Designing a minibinder against a DinB-like protein

The target is a DinB-like domain-containing protein from Bacillales.

Target sequence: MSKQFNVTRGAFLAFVKELDEKTADIQAAYFNNTIRWHIGHVLAAYEGLLFGYPDHSSNIPADYNSLFATGTKPADWNTEPPKLADLTKHLEEQQNRINDLTDDFLAKELPFELPFGNFKTYDDIFEFLLQHENEHLGKMKAMKQVVSES

Starting binder sequence: MSYSEEAIRELASELRAAEKSDNPVMAEVARLVLNGKYDEAIKLLEDYGEKAEELTLKEVRDMVIFSYTVMRYIQLKRAREAERRRRQ

Co-folded model of the target and the binder:
Amino acid sequence: MSKQFNVTRGAFLAFVKELDEKTADIQAAYFNNTIRWHIGHVLAAYEGLLFGYPDHSSNIPADYNSLFATGTKPADWNTEPPKLADLTKHLEEQQNRINDLTDDFLAKELPFELPFGNFKTYDDIFEFLLQHENEHLGKMKAMKQVVSES
Amino acid sequence: MSYSEEAIRELASELRAAEKSDNPVMAEVARLVLNGKYDEAIKLLEDYGEKAEELTLKEVRDMVIFSYTVMRYIQLKRAREAERRRRQ
Repeated sequence: MSKQFNVTRGAFLAFVKELDEKTADIQAAYFNNTIRWHIGHVLAAYEGLLFGYPDHSSNIPADYNSLFATGTKPADWNTEPPKLADLTKHLEEQQNRINDLTDDFLAKELPFELPFGNFKTYDDIFEFLLQHENEHLGKMKAMKQVVSES
Repeated sequence: MSYSEEAIRELASELRAAEKSDNPVMAEVARLVLNGKYDEAIKLLEDYGEKAEELTLKEVRDMVIFSYTVMRYIQLKRAREAERRRRQ
């Protein structure tokens, strides 16, 4: 569990740390979102699904949720998005929080029945989020190649 | 049953953003939830899930995350109503 997550997050952070601010905002053809959106989306998804119970997470700025939530896109933003350095810091801090999760927490059932999918425990959600992060990393790498070659 | 006004406000903000989604099911669910039509919203999500084989992998994954947000918001709203009734 932690080995696969830490390998994936390590690669994700390495990609973000070598990205410049201008490239992060280029609107690539055939994509509705930018690389910056994808970075924030991974951060917000982990935070909401693992650390949003029983109340909400205060570990990341509250406005990130409306900037990066599923279904949003940069074209609809009406506030300044965070810088890559800020996103990197939050991703590193989140990595530490995820590594501190216990087996007892991950074995807990979700506090409600999801009407979509067959997820029952926080470990099921963590496995989903790991795949989700790796999928977005792959997409961001492809987006960078597209914008670099145009 | 505890709740947080701050959590409710933050999740409502996410749902208001989802009303602008290019996915019409997501936009309609968000609208229903924000107007207190919880059972209708849940039914719409369930119906959408019954057709999952017609969805792309991205659509399925987006809807897993979104449905978590929806259920979390509904849970908090119901907890707040229960607490307000106990105080009357």

All complexes here are modeled, and the binding outcomes drawn from them are predictions, not measurements.

Round 1. Binder E46, in helix 3, rests on target P115, while L76, in helix 4, grazes target P54. What follows from E46→M and L76→D?

Prediction: Computed binding goes down, so the starting design remains the parent sequence. M46 keeps the proline contact and binder D76 hydrogen-bonds to target H56, but binder E6 and E10 lose that histidine, perhaps canceling the new bond's value.

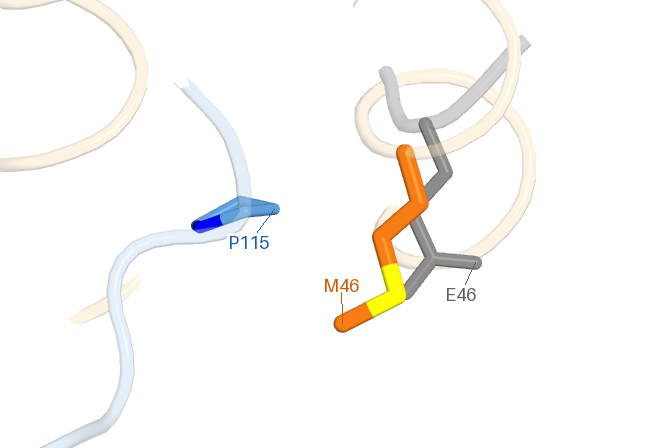
E46→M near target P115, with the old side chain gray, the new one orange and the target blue. Each close-up shows one of several predicted models, with close polar atoms joined by dashes; some don't hold up in repeat predictions, and the text doesn't count them.

Round 2. Binder Q75, in helix 4, hydrogen-bonds to the target's P111 backbone and lies against F112. What does Q75→R do?

Prediction: A large predicted loss. Arginine turns to target P54 and forms a salt bridge with D55, while binder R72 loses its Y53 contact and P54 backbone bond. The two arginines may compete for one loop.

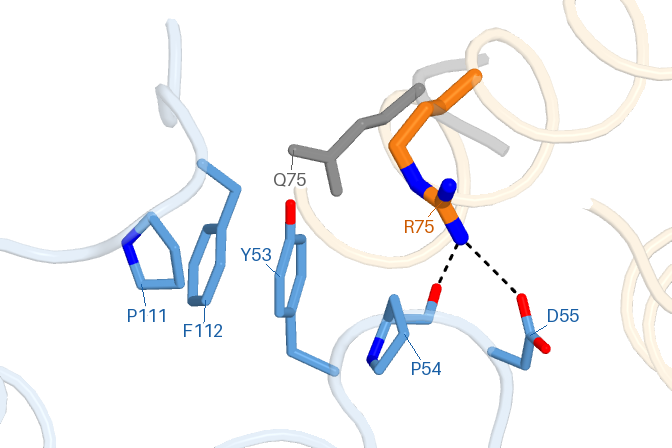
Q75→R among target P54, D55, P111 and F112.

Round 3. Binder K20, in helix 1, only brushes target K73 and D76. Does K20→R matter?

Prediction: Computed binding is essentially unchanged, and the replacement is not kept. Arginine preserves both the charge and the marginal contact.

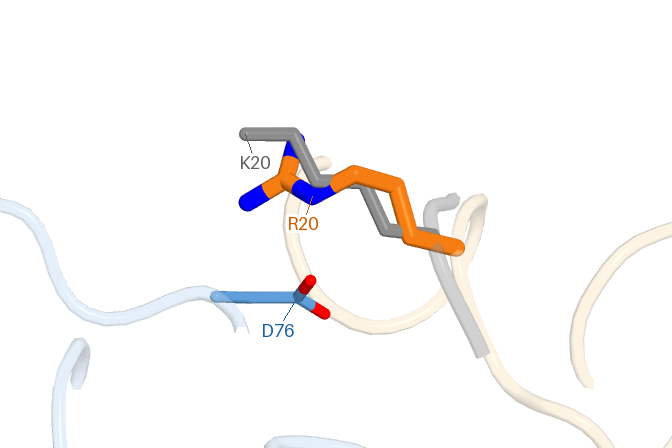
K20→R beside target D76.

Round 4. In binder helix 4, D62 touches target T70, S67 meets P115, and M71 covers F112 and P115. How do D62→E, S67→W and M71→R fare?

Prediction: They are strongly disfavored by the calculation, which finds no reliable binding arrangement. Added bulk or charge against a nonpolar target loop could be responsible, but there are no contacts to confirm this.

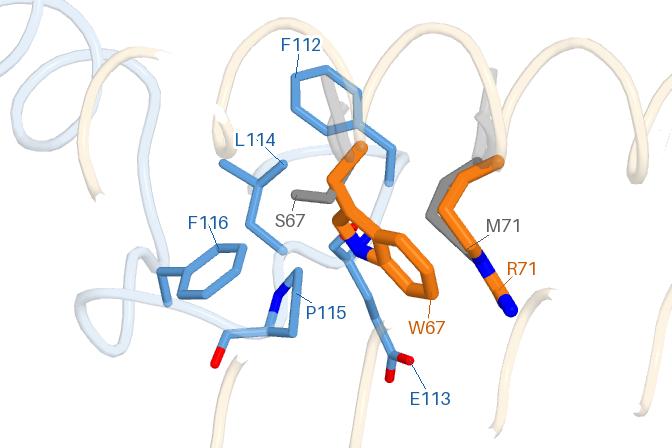
S67→W and M71→R by the target loop from F112 to F116.

Round 5. Binder E14, in helix 1, contacts target N65 and A69, and M26, in helix 2, contacts target T70. What comes of E14→W with M26→R?

Prediction: Little changes in silico. W14 retains A69 and hydrogen-bonds to the T70 backbone, while R26 has no lasting partner, so the effects may offset each other.

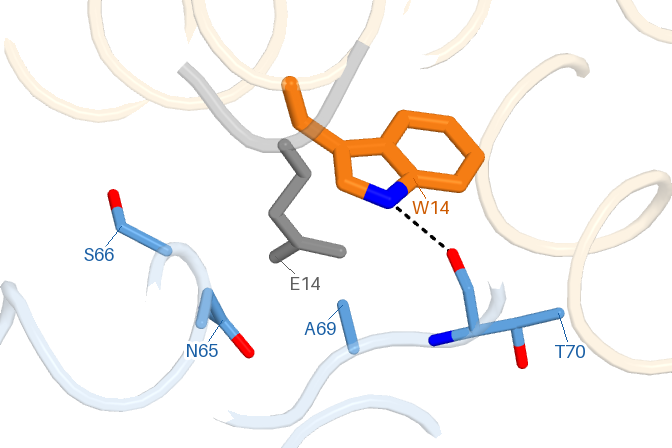
E14→W near target N65, A69 and T70.

Round 6. Binder I65, in helix 4, sits among target L49, F128 and H132. What is the effect of I65→F?

Prediction: Computed binding goes down sharply. The ring additionally reaches target A45 and L129, but binder Y68 shifts its backbone bond from target L49 to G48, and binder M26 and Q75 lose packing. Phenylalanine is probably too bulky to fit without displacing other contacts.

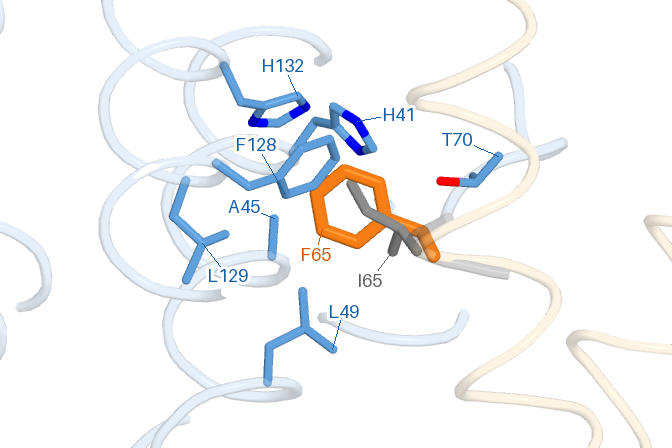
I65→F among target A45, L49, F128, L129 and H132.

Round 7. In binder helix 1, S13 skims target S66 and K20 skims K73 and D76, while the binder's loop residue D22 forms a salt bridge with K73. What about S13→T, K20→Q and D22→Y?

Prediction: The design is predicted to bind about as well as before. T13 settles against S66, but Q20 and Y22 make no persistent contact. The K73 salt bridge appears dispensable in this combination.

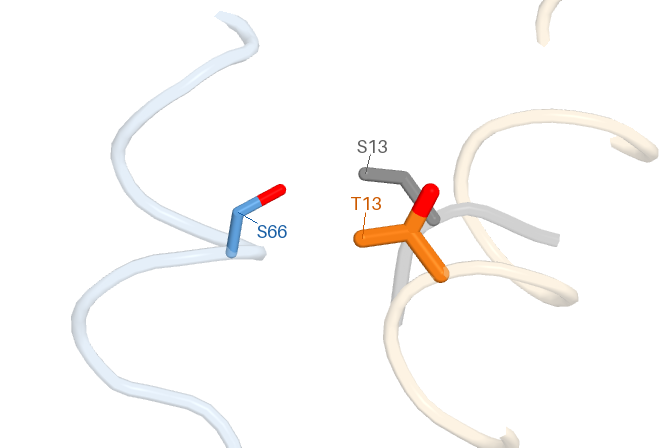
S13→T beside target S66.

Round 8. Binder M26 touches target T70, and I65 meets L49, F128 and H132. Binder Y68, in helix 4, lies against target L49, F112 and L114 and bonds to the L49 backbone. How do M26→L, I65→L and Y68→F perform?

Prediction: Computed binding holds level. L26 makes only faint contact, L65 adds target A45, and F68 gives up the hydrogen bond while reaching target L110 and I125. Leucine, being the size of isoleucine, seems to fit position 65 more easily than phenylalanine.

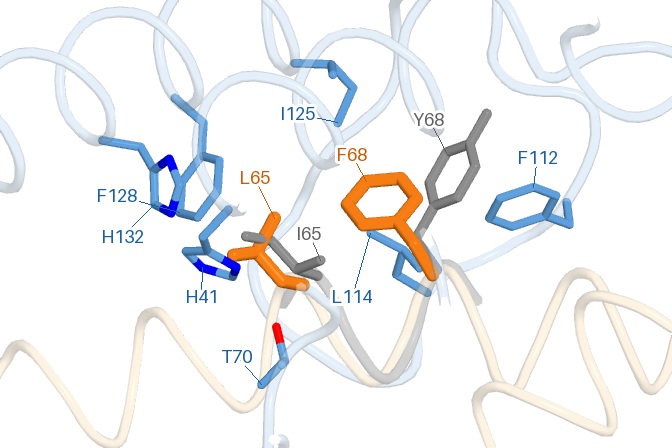
Y68→F and I65→L with target F112, L114, I125, F128 and H132.

Round 9. In the binder's loops, Y3 grazes target D55, D22 pairs with target K73, and L55 leans on target F116. What happens with Y3→P, D22→W and L55→W?

Prediction: The variant underperforms in silico. P3 meets D55, W22 loses the salt bridge, and W55 stays on F116. Binder S67 gains F116 while Y48 loses it, suggesting that tryptophan disturbs the fit there, though no replacement is isolated.

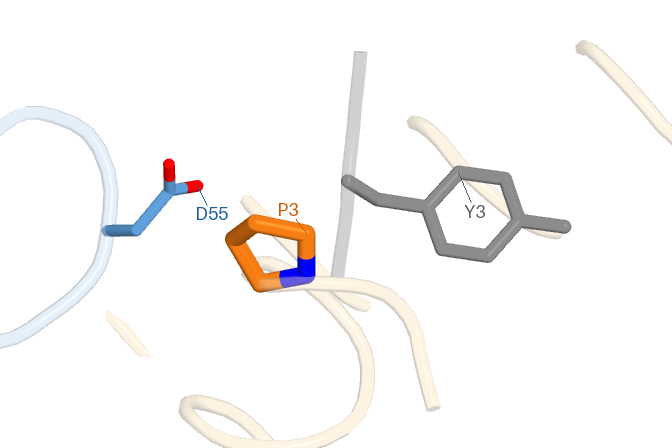
Y3→P near target D55, with the old binder laid onto the new pose.

Round 10. Binder E14 contacts target N65 and A69, while binder G49, in helix 3, and L76 lightly touch target F116 and P54, respectively. What do E14→M, G49→I and L76→N bring?

Prediction: No appreciable predicted change. M14 keeps the same partners, I49 rests on target P115 and F116, and N76 has no stable partner. The added packing may be balanced by contacts lost elsewhere, including those with target H56.

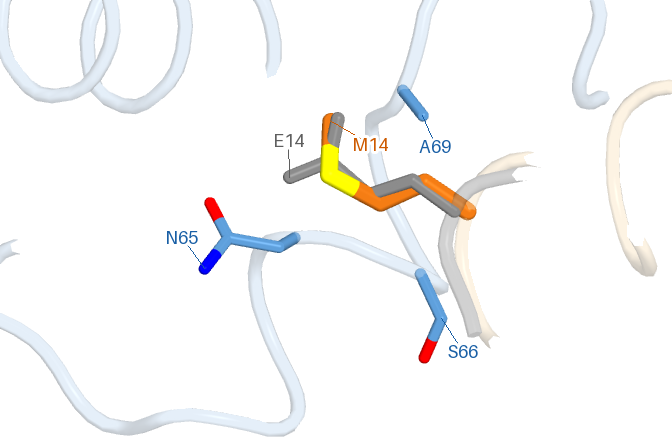
E14→M near target N65, S66 and A69.

Round 11. Binder E6, in helix 1, touches target H56, and M71 covers target F112 and P115. How does the design respond to E6→D and M71→R?

Prediction: It is predicted to bind far worse, and no dependable complex emerges. M71→R is shared with round 4, making charge on this nonpolar surface the likely cause, although it is not tested alone.

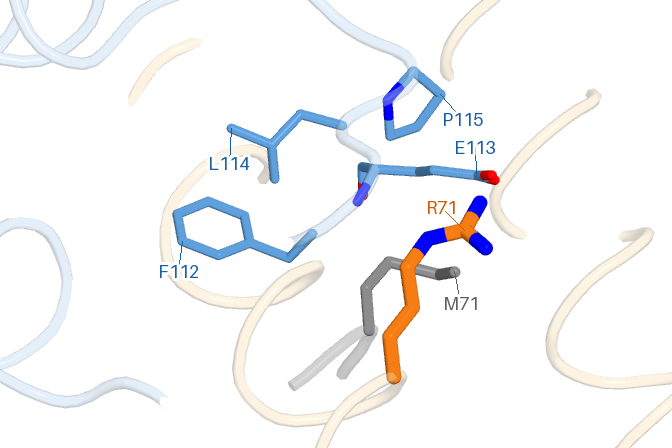
M71→R beside target F112, E113, L114 and P115.

Round 12. Binder R61, in helix 4, lies along target F128 and Q131 and forms a salt bridge with E135. What does R61→H do?

Prediction: Computed binding goes up, and H61 enters the parent sequence. Histidine contacts target F128, Q131, H132 and E135 and hydrogen-bonds to Q131. A compact polar ring apparently suits this partly aromatic surface well enough to outweigh the salt bridge.

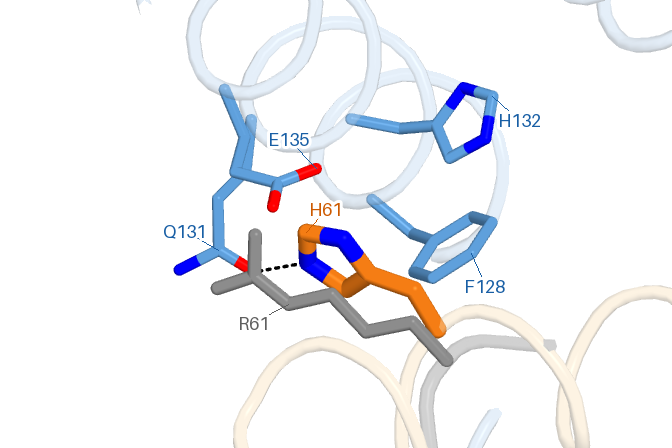
R61→H against target F128, Q131, H132 and E135.

Round 13. Binder E10, in helix 1, hydrogen-bonds to target H56 and touches A62, while binder E46 rests on target P115. What follows from E10→L and E46→R?

Prediction: The pair outperforms the parent sequence in silico, and both are carried forward. L10 has no steady partner in this model, whereas R46 keeps P115 and forms a salt bridge with target E113. Charge matching is a plausible reason, but the two contributions cannot be separated.

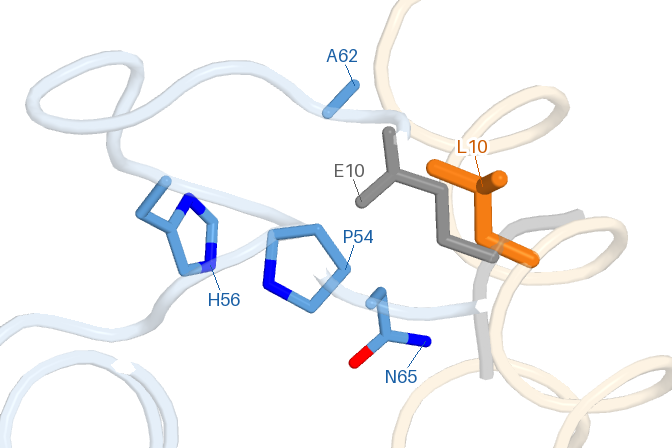
E10→L near target H56 and A62.

Round 14. Binder L57, in helix 4, lies against target E135. Does L57→S make a difference?

Prediction: The calculation has no clear preference, so leucine stays. Serine hydrogen-bonds to E135, seemingly an even trade for the packing.

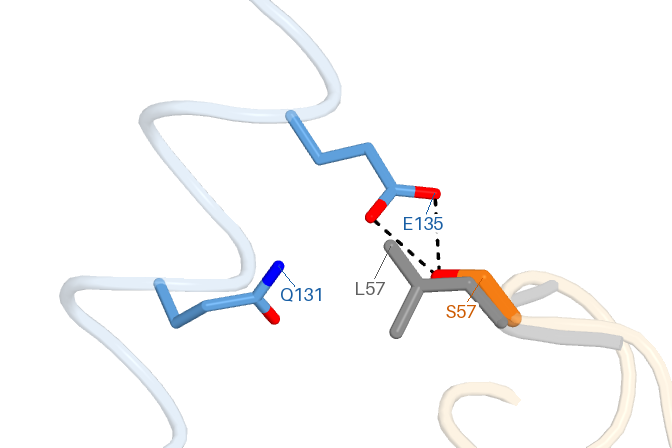
L57→S beside target Q131 and E135.

Round 15. Binder Y3 touches target D55, and binder L55 touches F116. Binder Y68 bonds to the target's L49 backbone amid L49, L110, F112, L114 and I125. How do Y3→F, L55→M and Y68→R fare?

Prediction: A predicted loss. F3 and M55 keep their partners, but R68, now bonded to the target's G48 backbone, lets go of L110, L114 and I125. Exchanging an aromatic ring for a charge in this hydrophobic pocket is the likeliest cost.

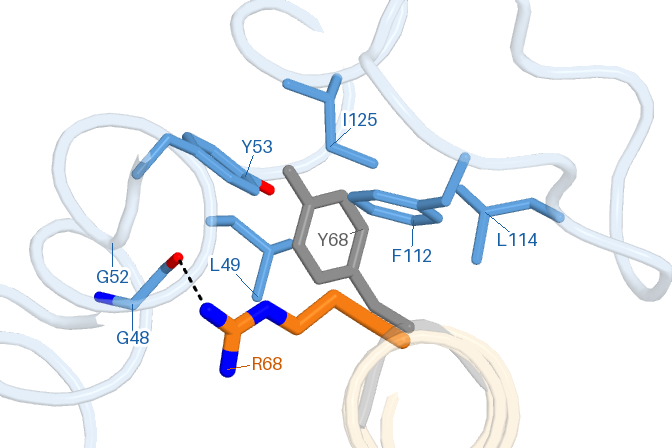
Y68→R among target G48, L49, F112, L114 and I125.

Round 16. Binder Y68 again starts in that pocket, bonded to the target's L49 backbone. What does Y68→F do alone?

Prediction: Computed binding stays about the same, and tyrosine is retained. Phenylalanine loses the hydrogen bond but keeps all the packing, implying that the ring matters more than the hydroxyl.

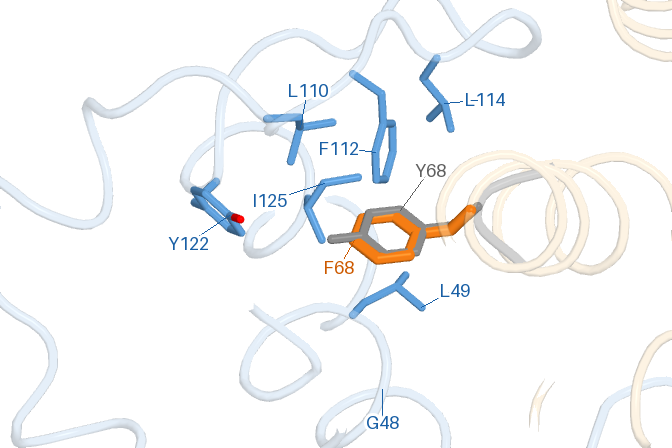
Y68→F among target L49, L110, F112, L114 and I125.

Round 17. Binder M71 covers target F112 and P115, and Q75 bonds to the target's P111 backbone. What results from M71→V and Q75→W?

Prediction: The design is predicted to bind worse. V71 keeps both partners, while W75 leaves P111 for target P54. Arginine makes a similar move in round 2, which points to the lost backbone bond, though the shorter valine may contribute.

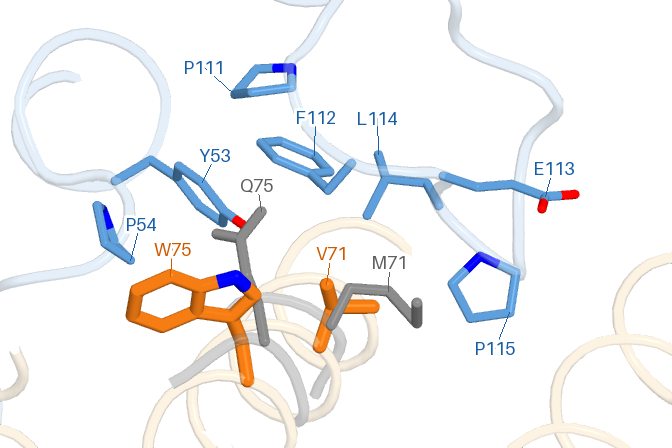
M71→V and Q75→W with target P54, P111, F112 and P115.

Round 18. Binder A7, in helix 1, touches target D55. In binder helix 4, K58 brushes target K139, and R72 bonds to the target's G48 and G52 backbones while contacting Y53 and F112. What about A7→S, K58→E and R72→Q?

Prediction: The set is favored by the calculation and joins the parent sequence. S7 hydrogen-bonds to target D55 and the H56 backbone, E58 forms a salt bridge with K139, and Q72 bonds to the G52 and P54 backbones while keeping Y53. Binder M1 and S4 also engage this target loop. Better polar matching probably helps, but no single replacement can claim the gain.

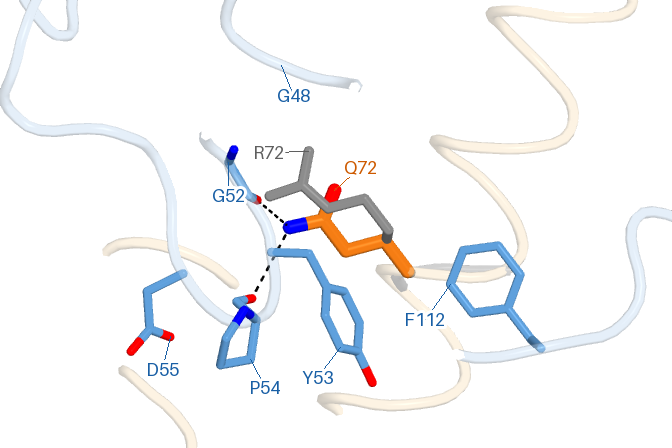
R72→Q near target G48, G52, Y53 and P54.

Round 19. Binder S4, near the N-terminus, touches target D55 and bonds to it through its own backbone. In binder helix 4, D62 contacts target T70, and V64 sits among target F116, F119 and F128. What do S4→N, D62→T and V64→W do?

Prediction: Computed binding goes down. N4 loses the bond, T62 scarcely reaches T70, and W64 adds target G117. Binder S7, R46 and Q72 lose polar links to target D55, E113 and P54, respectively, perhaps because the bulky tryptophan shifts the binder.

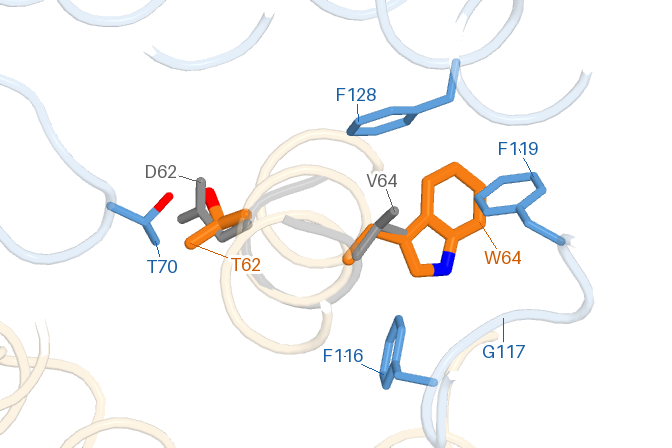
V64→W and D62→T with target T70, F116, G117, F119 and F128.

The best design overall comes from round 18 and is predicted to bind far better than the start, with a confidently modeled interface. It carries A7→S, E10→L, E46→R, K58→E, R61→H and R72→Q.

Final binder sequence: MSYSEESIRLLASELRAAEKSDNPVMAEVARLVLNGKYDEAIKLLRDYGEKAEELTLEEVHDMVIFSYTVMQYIQLKRAREAERRRRQ

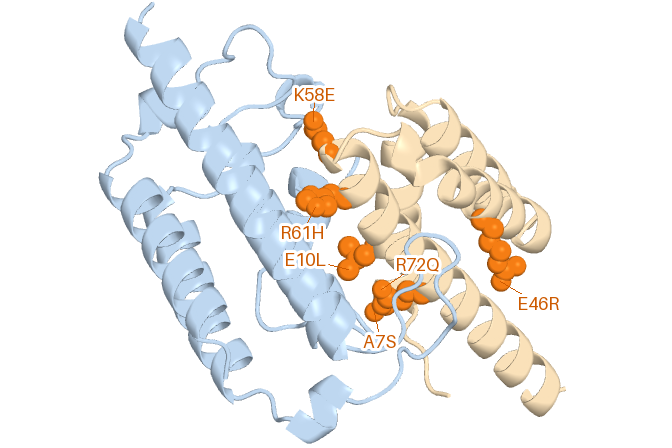
The final complex, with the target pale blue, the binder pale orange and side chains that differ from the start as orange spheres.

The predictions favor an interface carried by binder helix 4. Its core has modest aliphatic side chains at 64 and 65 against the surface around target F128, tyrosine or phenylalanine at 68 between target L49 and F112, and methionine at 71 over target F112 and P115. Histidine at 61 suits target Q131 and H132, while glutamines at 72 and 75 bond to the target's loop backbones.

Around that core, the favored combinations place arginine at binder position 46 near target E113, glutamate at 58 near target K139, and serine at 7 near target D55. The predictions argue against phenylalanine at 65 and arginine at 75 and, from combined replacements only, against arginine at 68 or 71 and tryptophan at 55, 64 or 75.